# Mutations in a nanobody designed against a YunC family protein

The target is a YunC family protein from Desulfonatronospira sp.

Target sequence: MEECGQVIIDGKTYRYVDFPTPRTKLLVIRGGKGILGCGYFNMSVAEKIDEALAIVRGVQSVEDMLEAEVRKVSPAARELGVTPGMTGRQAMQLMA

Starting nanobody, numbered sequentially along the chain: QVQLVESGGGLVQAGGSLRLSCAVSGRTDSLSRNGWFRQAPGKEREFVAGINVKSGIKYVADSAKGRFTISRDNAKNSVYLQMDSLKPEDTALYYCAARLKSSKNTSLGESGFDYWGQGTQVTVSS

Folding the sequences together gives this model.
């Protein structure tokens, strides 16, 4: 239950996964147009399948992801206006 | 240092609505998140909904999706759970919970919350 669920950000509902691994967590927030992922996500794969992906790093929770700086952005996410340096929350608004 | 008191529970027919309230007192400025949990007979206490105090970001369990809404009134230091489209499986003791700002635990499970209320009973009849 607590490993996935709904998060409401600025009045919009998104599904999230917060899955513990032995060493860290696998984290993702799903928007309508793309995803905000943790460092486990592969940018090359996102580019190949034309997925809108923004990656944040050093995160231990959905809360962390929303406050963290976006480090990498796929071409599809750039088309939505997502850029490195914005917050995960700002990226989610663009990928809503 | 922080006290949580739930109210608003009761008996309601399936399809009905209830609004639970949680009065938060003491060092309320020390809190970063409020939550609602529930425990049905013979089951473990489970997360229902949470709200981050500063950001207003809300979390809702899949079982409550689209039916329950958490909110917080900062002026009254009160937390609410609006429960709509109630089902018999929602019957449980509902607890208000709070996380300290100083806590490093980001879990939405029981371990992520530092203060708990006594619970208020919700019974949904078919």
């Amino acid at each position: 239950m607590e490993e996935c669920g709904q998060v409401i950000i600025d009045g919009k509902t998104y599904r999230y996964v917060d899955f513990p691994t032995p060493r860290t967590k696998l984290l993702v927030i799903r928007g309508g147009k793309g995803i905000l992922g943790c460092g486990y996500f592969n940018m090359s794969v996102a580019e190949k399948i034309d997925e809108a992906l923004a990656i944040v790093r050093g995160v231990q929770s959905v809360e962390d992801m929303l406050e963290a700086e976006v480090r990498k952005v796929s071409p599809a996410a750039r088309e939505l206006g997502v850029t490195p340096g914005m917050t995960g929350r700002q990226a989610m608004q663009l990928m809503a | 240092q922080v006290q949580l008191v739930e109210s608003g529970g009761g008996l309601v027919q399936a399809g009905g609505s209830l609004r639970l309230s949680c009065a938060v007192s003491g060092r309320t400025d020390s809190l970063s998140r409020n939550g609602w949990f529930r425990q049905a007979p013979g089951k473990e206490r489970e997360f229902v909904a949470g709200i981050n105090v500063k950001s207003g970001i809300k979390y809702v369990a899949d079982s409550a999706k689209g039916r329950f809404t958490i909110s917080r009134d900062n002026a009254k230091n009160s937390v609410y759970l609006q429960m709509d489209s109630l089902k018999p499986e929602d019957t449980a003791l509902y607890y208000c919970a709070a996380r300290l700002k100083s806590s490093k635990n980001t879990s939405l499970g029981e371990s992520g919350f530092d203060y708990w209320g006594q619970g208020t009973q919700v019974t949904v009849s078919s």

All structures and binding outcomes here are computational predictions, not measurements.

## Ile57Trp

The first candidate, Ile57Trp in CDR2, greatly underperforms the starting nanobody in silico. Ile57 rests against target Leu66 and Arg89, whereas the tryptophan variant has no reliably modelled pose. The indole may be too bulky for this site.

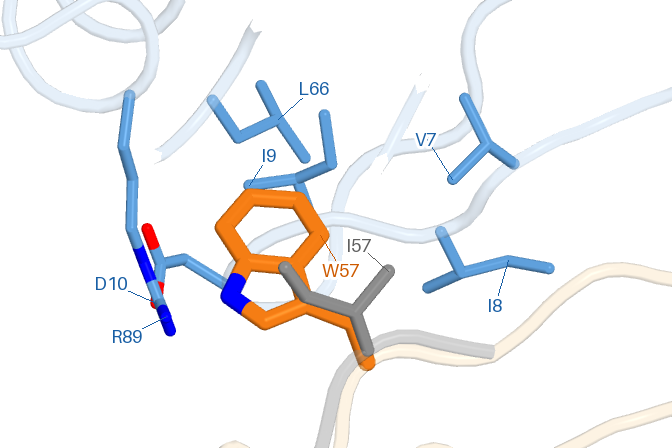
Ile57Trp overlaid on the earlier pose near target Leu66 and Arg89, with the old side chain gray, the new one orange and target residues blue. Each close-up shows one of several predicted models, with close polar atoms joined by dashes; the text follows the consensus of the predictions, so the two can differ.

## Leu108Pro

Leu108Pro in CDR3 outperforms the starting nanobody in silico and becomes the parent sequence. Leucine only grazes target Glu2 and Tyr16, while proline packs against Glu2 and Asp18. Binder Asn52 and Tyr59 gain contact with target Glu63, and the Thr106 backbone hydrogen-bonds to target Lys25, although losses include the salt bridge from binder Arg99 to Glu63. Proline may stiffen the loop in a suitable shape.

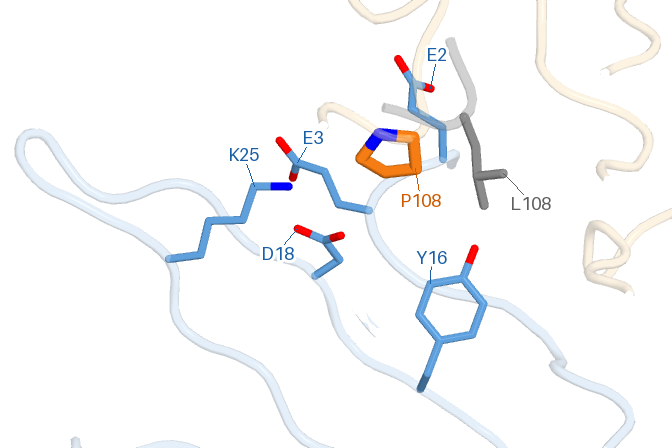
Leu108Pro with target Glu2, Tyr16, Asp18 and Lys25.

## Gly109Glu

Gly109Glu in CDR3 is expected to hurt binding severely. The glycine lightly touches target Glu2, and the mutant cannot be placed with confidence. A carboxylate may be both crowded and repelled beside the target's acidic N-terminal segment.

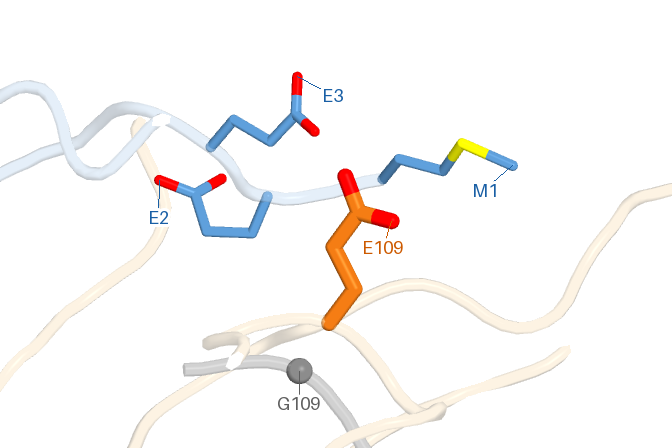
Gly109Glu with target Met1, Glu2 and Glu3.

## Tyr59Phe

Tyr59Phe in CDR2 leaves predicted binding about the same, so the parent sequence is retained. Phenylalanine keeps the packing against target Val7, Tyr16, Val62 and Glu63 but loses the hydrogen bond to Glu63. In this background, the ring appears to matter more than its hydroxyl.

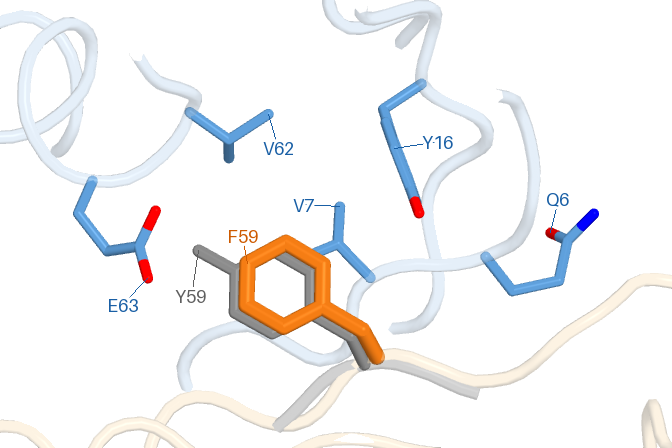
Tyr59Phe with target Val7, Tyr16, Val62 and Glu63.

## Ile57Ser

With Ile57Ser, the candidate underperforms by a wide margin in silico. Ile57 now only brushes target Val7, Ile8, Leu66 and Arg89, yet serine leaves no dependable pose. Such light contacts do not explain so large an effect, though a small polar residue may leave nonpolar surface uncovered.

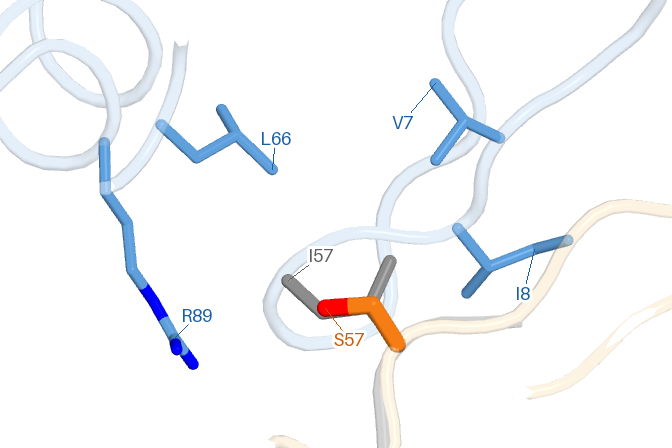
Ile57Ser overlaid on the earlier pose near target Val7, Ile8, Leu66 and Arg89.

## Tyr59Glu

Tyr59Glu is expected to hurt greatly. The tyrosine lies across target Val7, Tyr16 and Val62 and hydrogen-bonds to Glu63, but no convincing complex emerges with glutamate. The likely cause is the loss of the ring, together with a charge on a largely nonpolar patch.

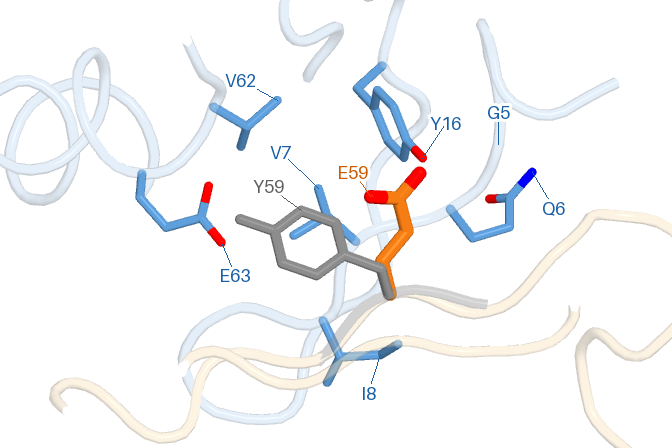
Tyr59Glu overlaid on the earlier pose near target Val7, Tyr16, Val62 and Glu63.

## Thr106Ile

The CDR3 mutation Thr106Ile underperforms heavily in silico. Threonine hydrogen-bonds to target Lys25 and the Gln60 backbone, while the mutant's placement is uncertain. Isoleucine is similarly branched but larger and lacks a hydroxyl, which probably suits this polar site poorly.

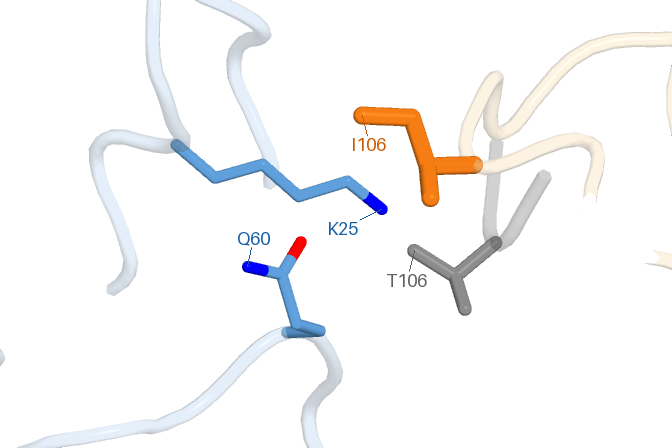
Thr106Ile with target Lys25 and Gln60.

## Ile57Val

Ile57Val underperforms the parent sequence in silico. Valine packs against target Leu66, which isoleucine only skims, but binder Tyr59 loses its hydrogen bond to target Glu63 and binder Thr106 its packing on Gln60. The penalty is milder than with serine or tryptophan, suggesting a preference for an aliphatic residue of isoleucine's size.

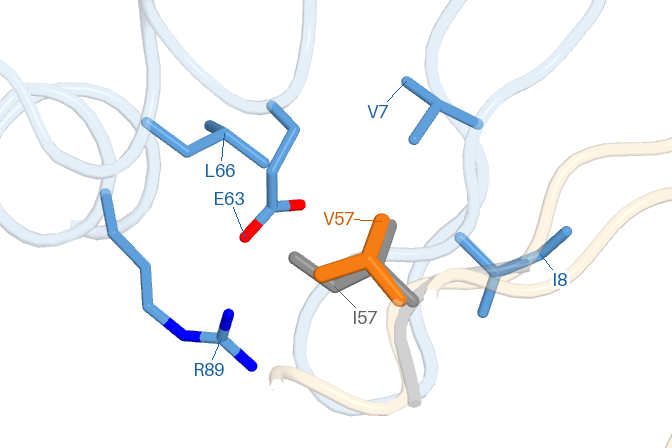
Ile57Val with target Glu63, Leu66 and Arg89.

## Arg33Tyr

Arg33Tyr in CDR1 is expected to help and joins Leu108Pro in the parent sequence. A salt bridge to target Glu63 gives way to a hydrogen bond with that residue and packing against both Glu63 and Met1. Binder Phe47 and Tyr59 also reach Met1, and Asn52 hydrogen-bonds to Glu63, while Thr106 keeps only its backbone bond to target Lys25. Tyrosine may suit this site because it offers the methionine an aromatic surface while still engaging the carboxylate.

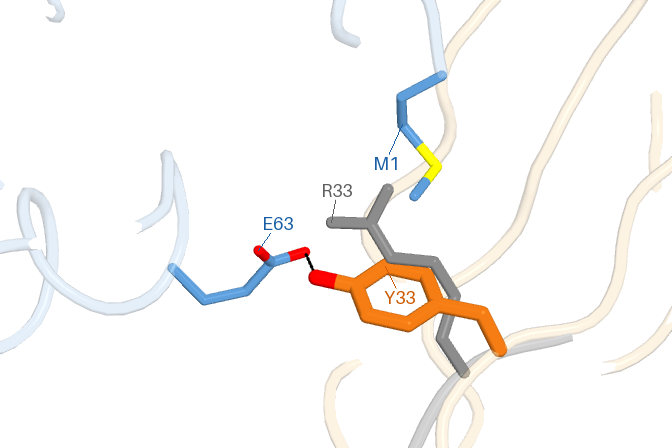
Arg33Tyr with target Met1 and Glu63.

## Arg99Trp

Against the new parent sequence, Arg99Trp in CDR3 sharply underperforms in silico. Arginine makes only marginal contact with target Met1, and the mutant has no trustworthy pose. The contacts do not explain this, although a bulky ring could disturb the loop.

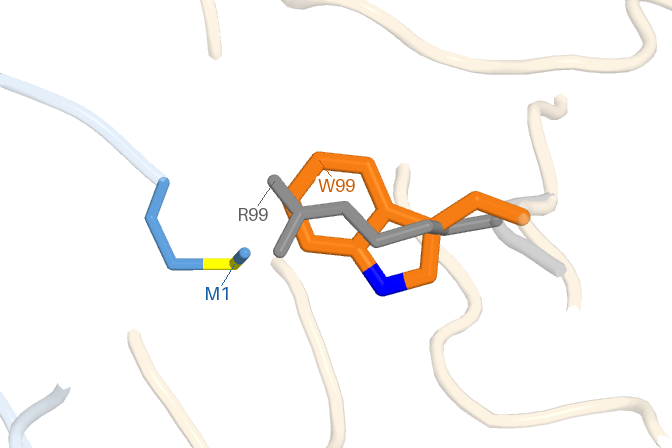
Arg99Trp overlaid on the earlier pose near target Met1.

## Tyr59Lys

Tyr59Lys is expected to hurt severely. The tyrosine now packs on target Met1 as well as Val7, Tyr16, Val62 and Glu63, whereas lysine yields no reliable complex. Since both charges fare badly here, lost aromatic packing is a likelier cause than the sign of the charge.

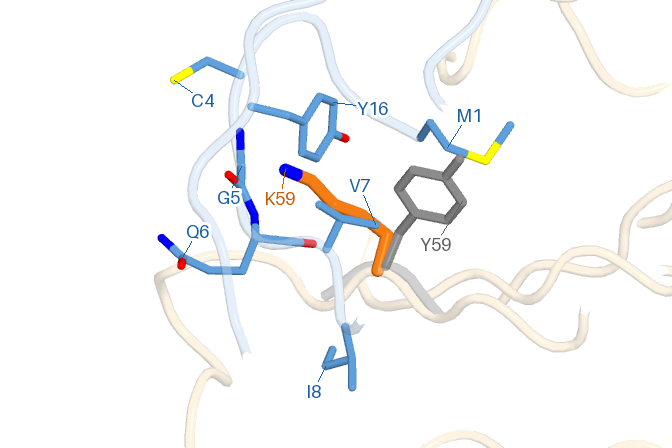
Tyr59Lys overlaid on the earlier pose near target Met1, Val7 and Tyr16.

## Gly109Glu, repeated

On the current parent sequence, Gly109Glu again underperforms greatly in silico. Gly109 now forms a backbone-to-backbone hydrogen bond with target Met1, and glutamate leaves the pose unresolved. This close approach may leave little room for a side chain, particularly an acidic one.

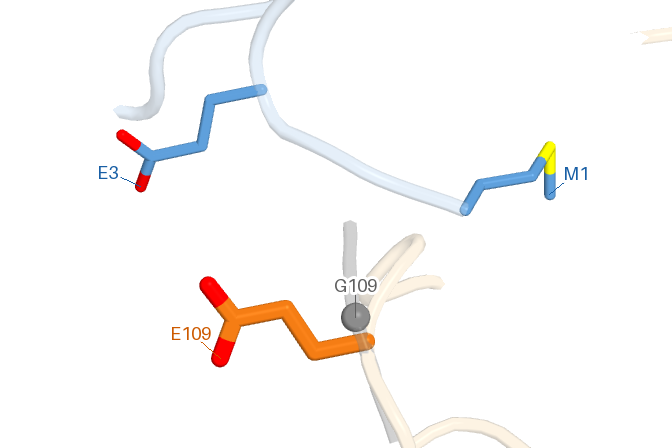
Gly109Glu with target Met1 and Glu3.

## Phe113Met

Phe113Met in CDR3 is expected to hurt. Phenylalanine sits against target Met1, but its replacement makes no persistent target contact. Binder Tyr33 also loses its hold on Met1 and Glu63, although binder Ser55 and Ile57 pick up Glu63. The Phe113 ring may help organize the aromatic residues around Met1.

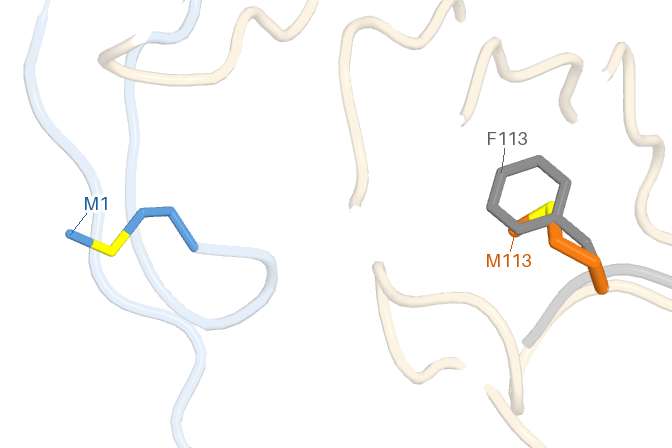
Phe113Met with target Met1.

## Lys58Ala

The candidate carrying Lys58Ala in CDR2 strongly underperforms in silico. The backbone hydrogen bond to target Ile8 survives, but packing on Ile8 disappears, as does that of binder Val60 on target Gln6. Lysine's long aliphatic stem probably supports the pairing with this target strand in a way a methyl group cannot.

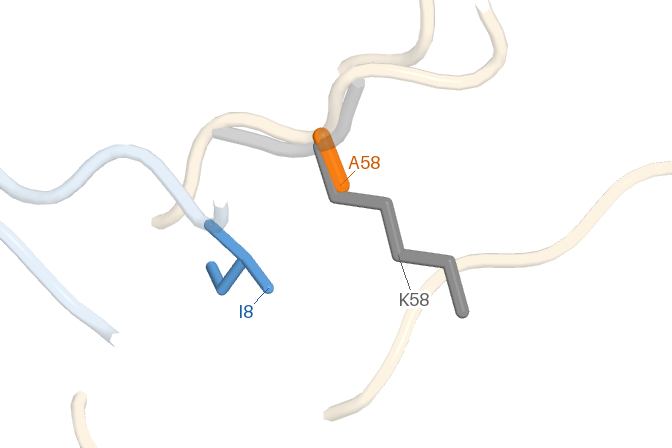
Lys58Ala with target Ile8.

## Tyr33Phe

Removing a hydroxyl through Tyr33Phe is expected to hurt. The ring still meets target Met1 but neither hydrogen-bonds to nor packs against Glu63, and binder Phe113 loses Met1. New hydrogen bonds from binder Ser55 and Thr106 apparently do not compensate, suggesting that the hydroxyl helps anchor the ring.

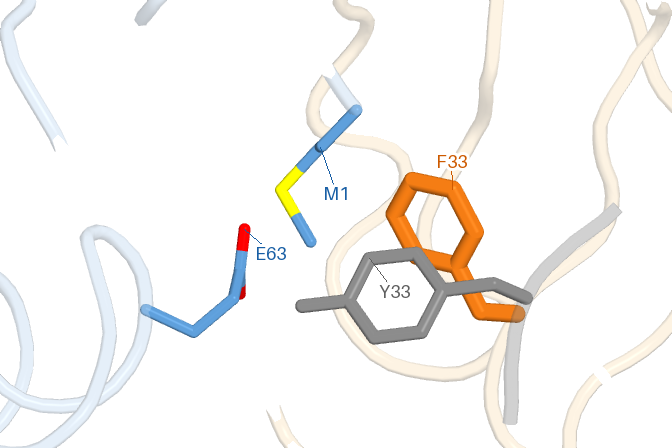
Tyr33Phe with target Met1 and Glu63.

## Tyr59Phe, repeated

Tyr59Phe, neutral earlier, now underperforms in silico. Phenylalanine again loses the hydrogen bond to target Glu63, and this time it also gives up Met1, as do binder Tyr33 and Phe47. With Tyr33 present, the Tyr59 hydroxyl may help position the surrounding aromatic cluster.

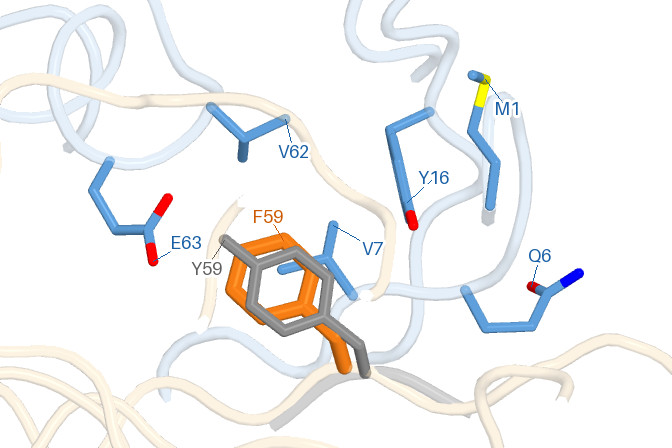
Tyr59Phe with target Met1, Val7, Tyr16, Val62 and Glu63.

## Final design and target preferences

The best design carries Leu108Pro and Arg33Tyr. It far outperforms the starting nanobody in silico, and its interface is predicted with moderate confidence.

Final sequence: QVQLVESGGGLVQAGGSLRLSCAVSGRTDSLSYNGWFRQAPGKEREFVAGINVKSGIKYVADSAKGRFTISRDNAKNSVYLQMDSLKPEDTALYYCAARLKSSKNTSPGESGFDYWGQGTQVTVSS

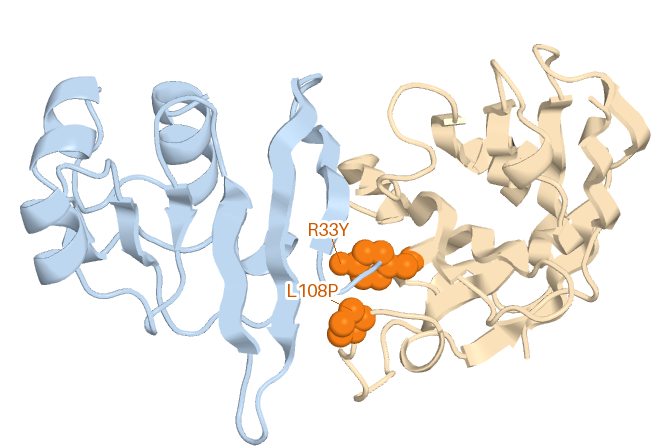
The final complex, with the target pale blue, the binder pale orange and the Arg33Tyr and Leu108Pro side chains as orange spheres.

The predictions favor a binder that surrounds target Met1 with aromatic rings, here Tyr33, Phe47, Tyr59 and Phe113. Tyrosine is preferred at positions 33 and 59, where it joins Asn52 in hydrogen-bonding to target Glu63. Binder Lys58 and Val60 pair through their backbones with target Ile8 and Gln6, and position 58 appears to need a side chain long enough to pack on Ile8. Binder Asp62 adds a salt bridge to target Arg15, though no mutation tests it.

Elsewhere, the predictions favor isoleucine at 57, a small polar threonine at 106, proline at 108 and glycine at 109. They argue against a charge at 59, glutamate at 109, tryptophan at 57 or 99, shorter side chains at 57 or 58, isoleucine at 106 and loss of the ring at 113.